The target was a DUF5615 domain-containing protein from a Flavobacteriales bacterium, or possibly one domain of it: MKFLIDENLSDKLAAHLDADHPGTQHVKHLRLAAQPDAQLWELARQDGFVILTQDDDFVELSALHGAPPKVVHLAMGNHTTPEWLGIIRANAPAIASFAADPDARLLVLR

The starting binder was a nanobody of 112 residues, numbered here sequentially along the chain rather than by an antibody scheme: EVQLVESGGGLVQAGGSLRLSCVASGISSLSDGMAWYRQPPGNERDWVATIEDGETFYADSVKGRFTVSRDNAKNTLYLQMNSLEPEDTATYYCWDVDRRIWGQGTLVTVSS

The site was mostly helical, comprising target residues K12, A14, A15, H16, D18, A19, D20, T81, P82, L85 and R89, plus T24 in a loop. The nanobody met it with two of its variable loops, CDR2 and CDR3, and with the framework residues Y37, W47 and W102. Every structure and outcome below was computed, and no binding was measured.

The first round tried R100->N in the binder's CDR3. The arginine lay against target A15 and D18, formed a salt bridge with D18 and hydrogen-bonded to the backbone of T24. Against the starting design, the predicted advantage went to the original by a wide margin. The variant could not be placed reliably on the target. Asparagine is short and neutral, so it probably could not replace the arginine's charge pairing.

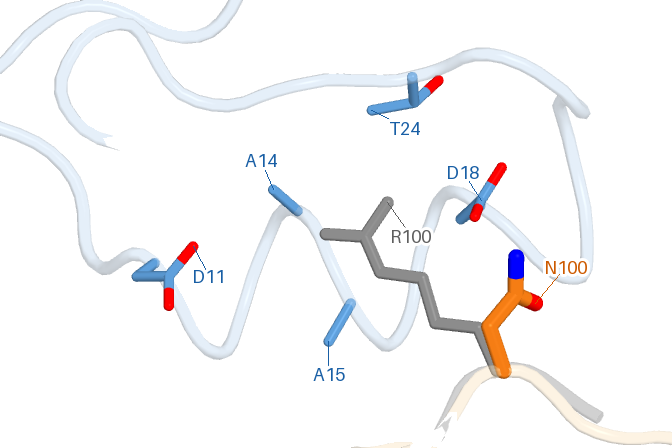
R100->N laid onto the earlier pose near target A15, D18 and T24, with the old side chain gray, the new one orange and target residues blue. Each close-up shows one of several predicted models, with close polar atoms joined by dashes; the text goes by what most predictions agree on, which may be fewer bonds.

Next came F57->Y in CDR2, where the phenylalanine rested on target P82. The predicted effect on binding, judged against the starting design, was an improvement, and Y57 was carried forward. Tyrosine kept the same contact, a ring against proline. Its hydroxyl gained no evident partner, so the contacts did not explain the benefit.

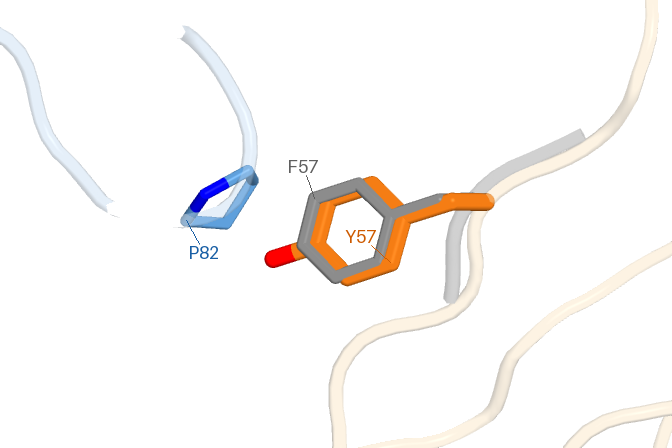
F57->Y beside target P82.

Round three combined G33->D + E52->L. The CDR1 glycine had no steady contact, while the CDR2 glutamate formed a salt bridge with target K12 and a hydrogen bond to H16. Predicted engagement of the target intensified, and both swaps joined Y57 in the best design so far. D33 took over the bonds to K12 and H16, and L52 settled against H16 and P82. Elsewhere in the binder, D53 gained a salt bridge to K12 and D98 lost one. Moving the acid may have freed position 52 for nonpolar contact, though neither swap could be credited alone.

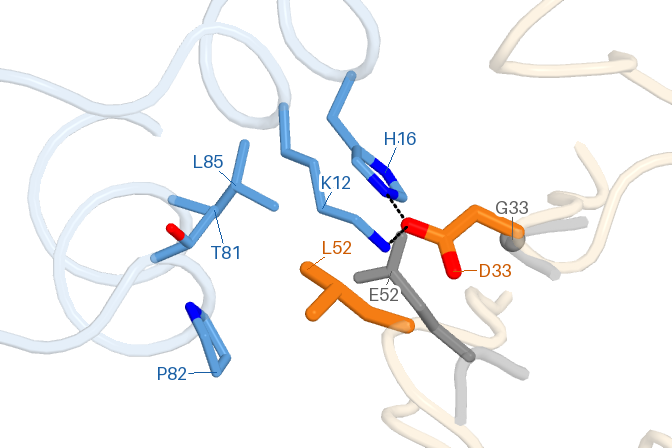
G33->D + E52->L among target K12, H16 and P82.

D33->A then replaced the aspartate that bonded to target K12 and H16. Set against the best design so far, the variant was at a large predicted disadvantage and had no dependable placement. A methyl group can make neither bond, and with E52 gone, that loss was probably hard to absorb.

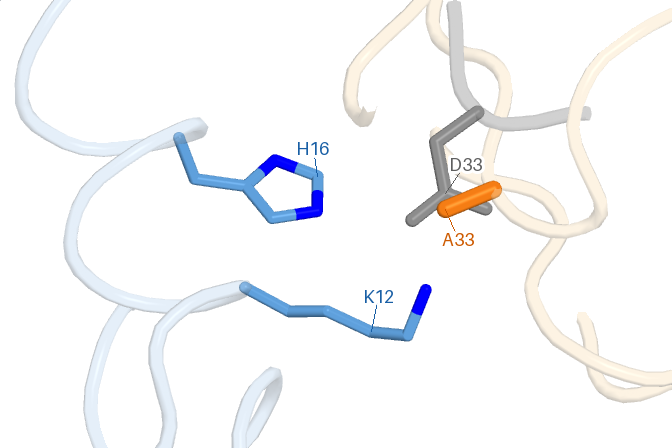
D33->A near target K12 and H16.

Round five tried R100->K at the arginine touching target A15, D18 and T24. The predicted effect on binding was neutral, and arginine stayed. Lysine preserved the salt bridge to D18 but lost the A15 contact and the bond to T24, while binder W95 lost touch with D18. This suggested that the charge pair mattered more than the surrounding contacts.

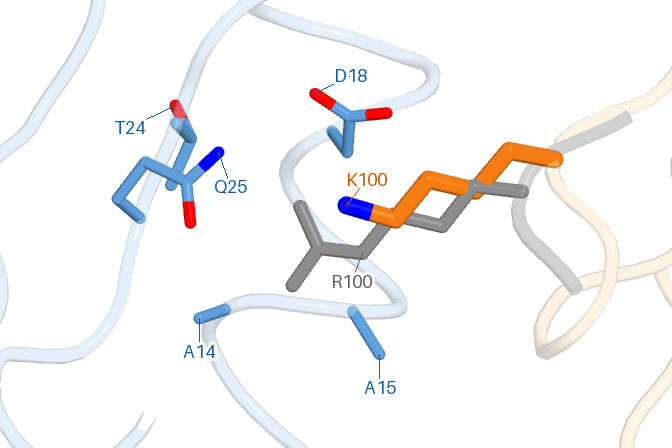
R100->K near target A15, D18 and T24.

R100->I put a branched hydrocarbon in place of the same partner of target D18. Modelled engagement waned sharply. Isoleucine only grazed D18, and having no charge or hydrogen-bonding group, it probably offered little to a carboxylate.

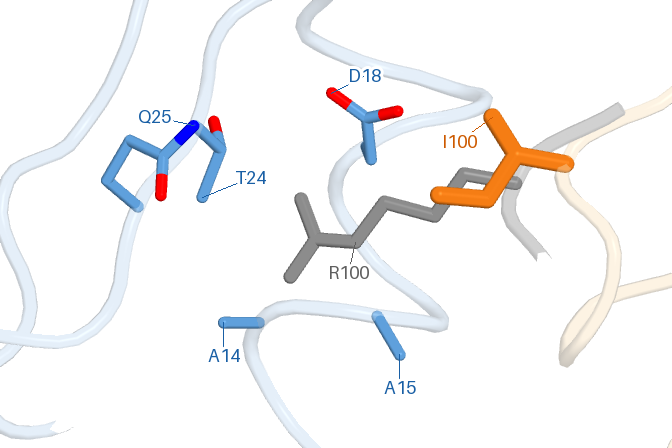
R100->I near target A15, D18 and T24.

Round seven made V97->W in CDR3, where valine nestled against target A15 and H16. The comparison of predicted binding strongly favored the best design so far. No trustworthy pose emerged for the variant. Tryptophan was plausibly too bulky for a spot so close to the helix, although a single swap could not define the size limit.

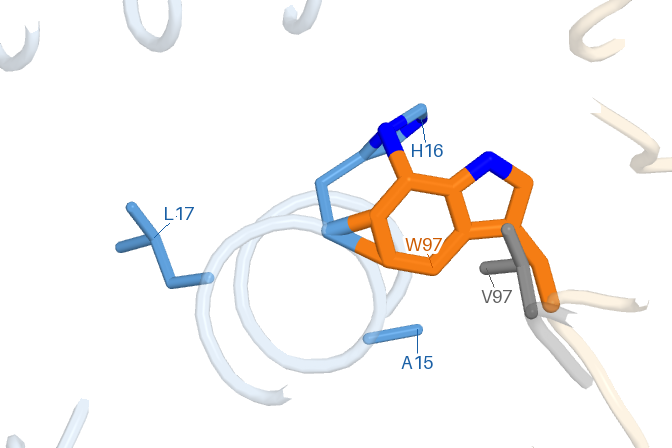
V97->W against target A15 and H16.

R100->F offered an aromatic ring where arginine met target A15, D18 and T24. The effect on computed binding was a large reduction. Phenylalanine still lay against A15 and D18, but the salt bridge and backbone hydrogen bond disappeared, as did the contact of binder W95 with D18. Covering the same surface was apparently no substitute for matching its charge.

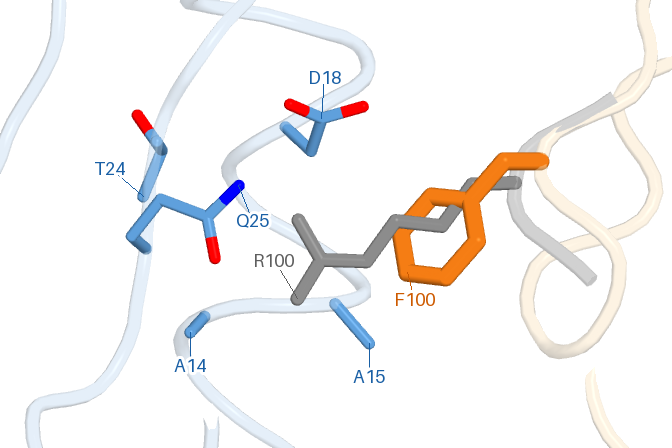
R100->F near target A15, D18 and T24.

Round nine tested T50->N in CDR2, at a threonine that only brushed target H16 and R89. Predicted engagement persisted essentially unchanged, and threonine was retained. Asparagine made fuller contact with H16 but added no hydrogen bond, which may be why the extra contact counted for little.

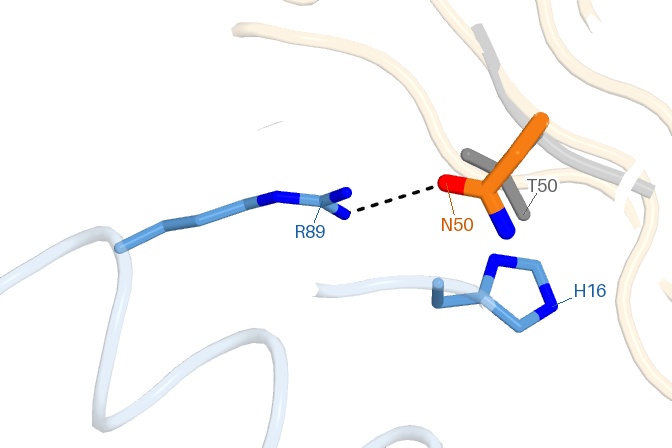
T50->N near target H16 and R89.

D33->N turned the acid that bonded to target K12 and H16 into an amide. In predicted binding, the advantage lay heavily with the best design so far, and the variant's position on the target was uncertain. Asparagine has nearly the shape of aspartate and can still hydrogen-bond, so the result pointed to the negative charge as the important feature.

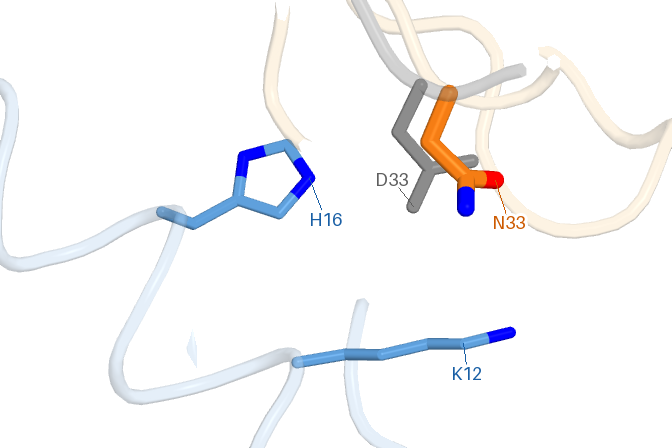
D33->N near target K12 and H16.

Round eleven tried R100->M, exchanging the arginine paired with target D18 for another long, flexible side chain. The predicted effect was a steep reduction in binding. Methionine reached D18 but could not form a salt bridge, and added contact between binder D33 and target K12 did not compensate. Set beside lysine, this suggested that reach without charge was insufficient.

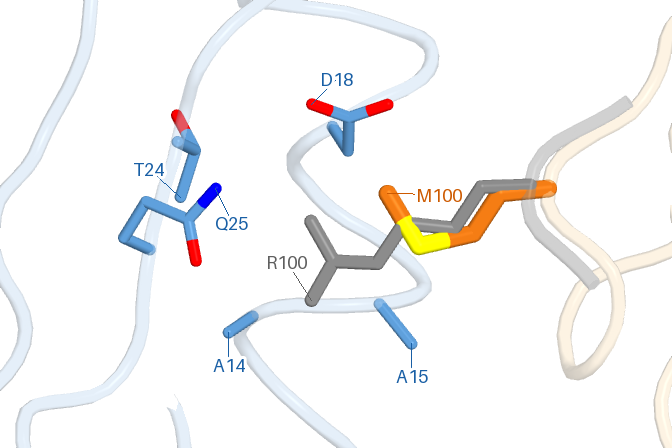
R100->M near target A15, D18 and T24.

R100->T placed a small polar residue where arginine contacted target A15, D18 and T24. Modelled engagement waned, and the swap was dropped. Threonine scarcely reached D18, consistent with a cost for losing the salt bridge. The decline was plain but smaller than with the other neutral replacements so far, for reasons the contacts did not reveal.

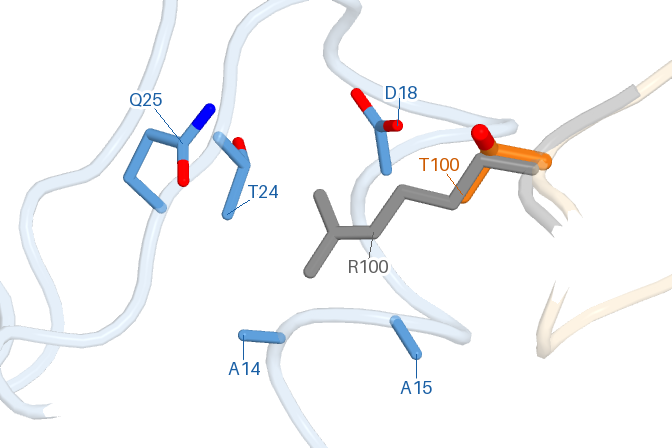
R100->T near target A15, D18 and T24.

Round thirteen paired D33->F + L52->Y, replacing the aspartate at target K12 and H16 and the leucine at H16 and P82. Against the best design so far, the pair came out far behind in predicted binding, with no reliable pose. Losing the acid could have sufficed, given the earlier swaps at 33, so little could be concluded about tyrosine at 52.

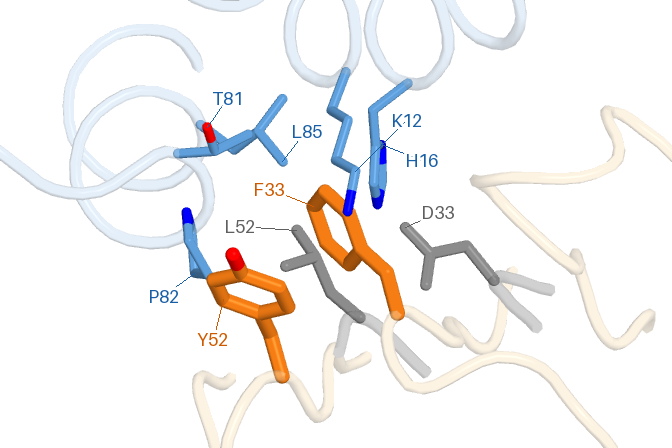
D33->F + L52->Y among target K12, H16 and P82.

L52->F enlarged the CDR2 side chain lying on target H16 and P82. Its computed effect on binding was neutral, so leucine remained. The ring spread across target K12, H16, T81, P82 and L85, and binder T50 gained a hydrogen bond to target R89. There was evidently room for an aromatic residue, but a broader footprint brought no predicted gain.

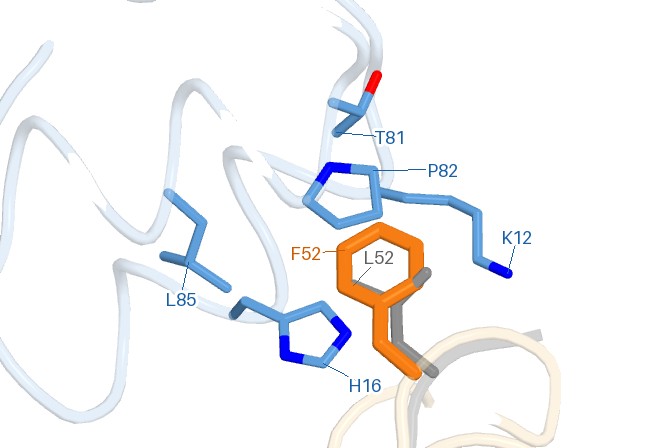
L52->F among target K12, H16, T81, P82 and L85.

Round fifteen made D33->H + R100->Q, changing the binder's partners for target K12 and D18 together. Predicted engagement fell steeply, and the variant could not be positioned with confidence. Histidine is not acidic and glutamine is not basic, so both salt bridges were presumably lost, but the blame could not be divided.

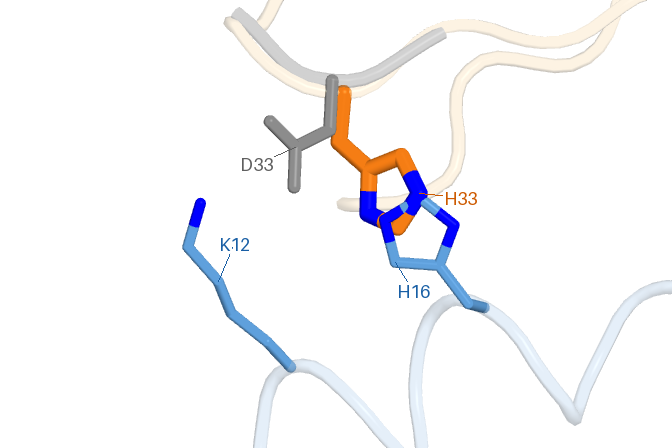
The D33->H swap laid onto the earlier pose near target K12 and H16.

R100->V shortened the side chain that spanned target A15, D18 and T24. The best design so far held a large advantage in predicted binding. Valine made only glancing contact with D18, the binder shifted on the target, and its W95 lost contact with D18. The missing salt bridge may have helped hold this edge of the interface in place.

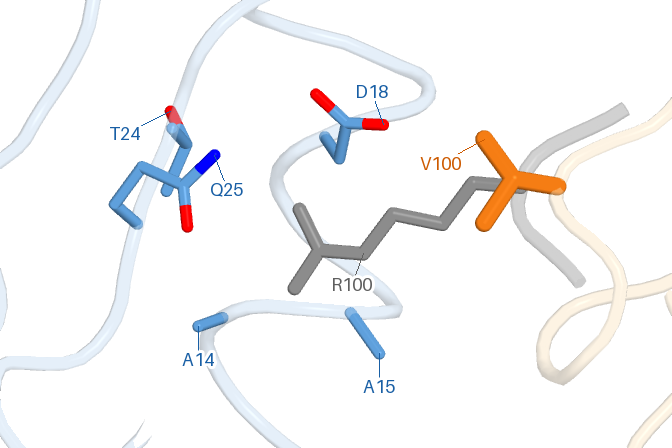
R100->V near target A15, D18 and T24.

Round seventeen combined D33->W + I51->Q. The aspartate bonded to target K12 and H16, whereas the CDR2 isoleucine only skimmed H16. The effect on predicted binding was a large reduction, and no credible pose was found. Removing the acid was again a likely cause, which left the contribution of Q51 unknown.

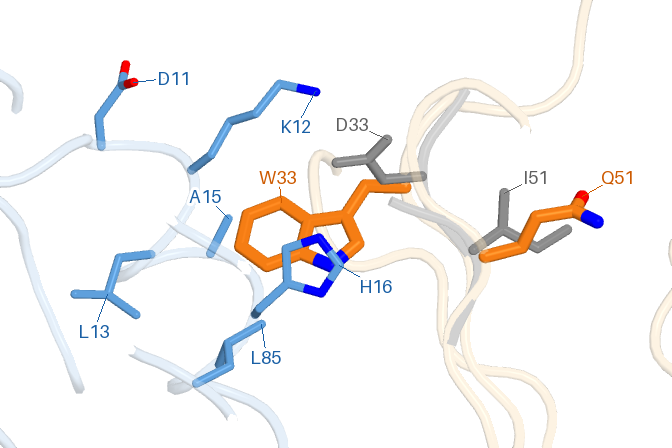
D33->W + I51->Q laid onto the earlier pose near target K12, A15 and H16.

L52->R + Y57->L changed two CDR2 residues that rested on target P82, with L52 also touching H16. Modelled engagement weakened greatly, and the pose became uncertain. Arginine may have brought an unwelcome positive charge near target K12, and leucine removed the ring against P82, but neither swap was tested separately.

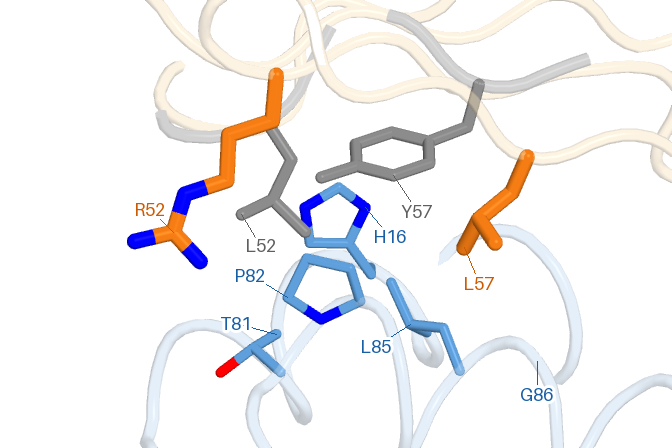
L52->R + Y57->L near target H16, T81, P82 and L85.

Round nineteen tried D33->Q, putting a longer amide in place of the aspartate at target K12 and H16. The predicted advantage went decisively to the best design so far, and the variant lacked a convincing placement. Like asparagine, glutamine can hydrogen-bond but carries no charge, which probably made it a poor partner for K12.

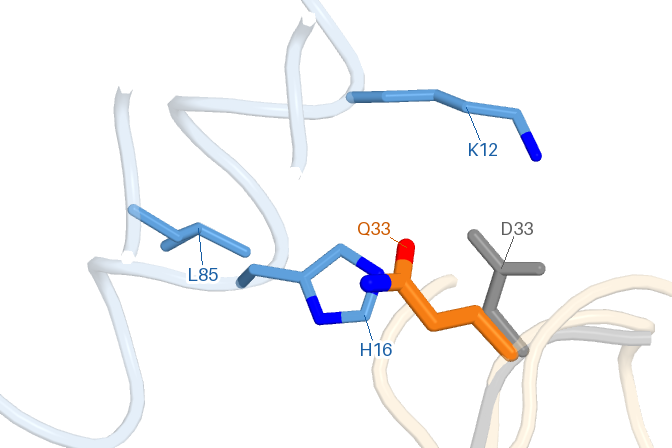
D33->Q laid onto the earlier pose near target K12 and H16.

The best design overall was the one from round three, carrying G33->D + E52->L + F57->Y. It was predicted to bind far better than the start, with moderate confidence in the modelled interface.

Its sequence was: EVQLVESGGGLVQAGGSLRLSCVASGISSLSDDMAWYRQPPGNERDWVATILDGETYYADSVKGRFTVSRDNAKNTLYLQMNSLEPEDTATYYCWDVDRRIWGQGTLVTVSS

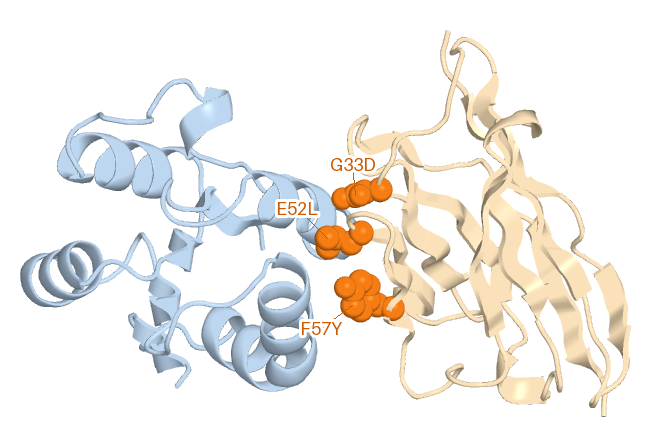
The whole final complex, with the target pale blue, the binder pale orange and the side chains that differ from the start shown as orange spheres.

For this target, the predictions favored a binder with two complementary charges flanking a region of close packing. One was aspartate at binder position 33, facing target K12 and H16, with binder D53 also pairing with K12. The other was a long, positive side chain at 100, arginine or lysine, facing target D18. Around these, they favored the compact valine at 97 against target A15 and H16, leucine or phenylalanine at 52 over H16 and P82, and tyrosine over phenylalanine at 57 on P82. Position 50 accepted threonine or asparagine.

Binder Y37 hydrogen-bonded to target D20 and R89, W47 lay against R89, and W95 and W102 covered A19, but these aromatic residues were never varied, so their importance remained untested. The predictions argued against neutral residues at 100, against giving up the acid at 33 once 52 was nonpolar, against tryptophan at 97, and against combining arginine at 52 with leucine at 57.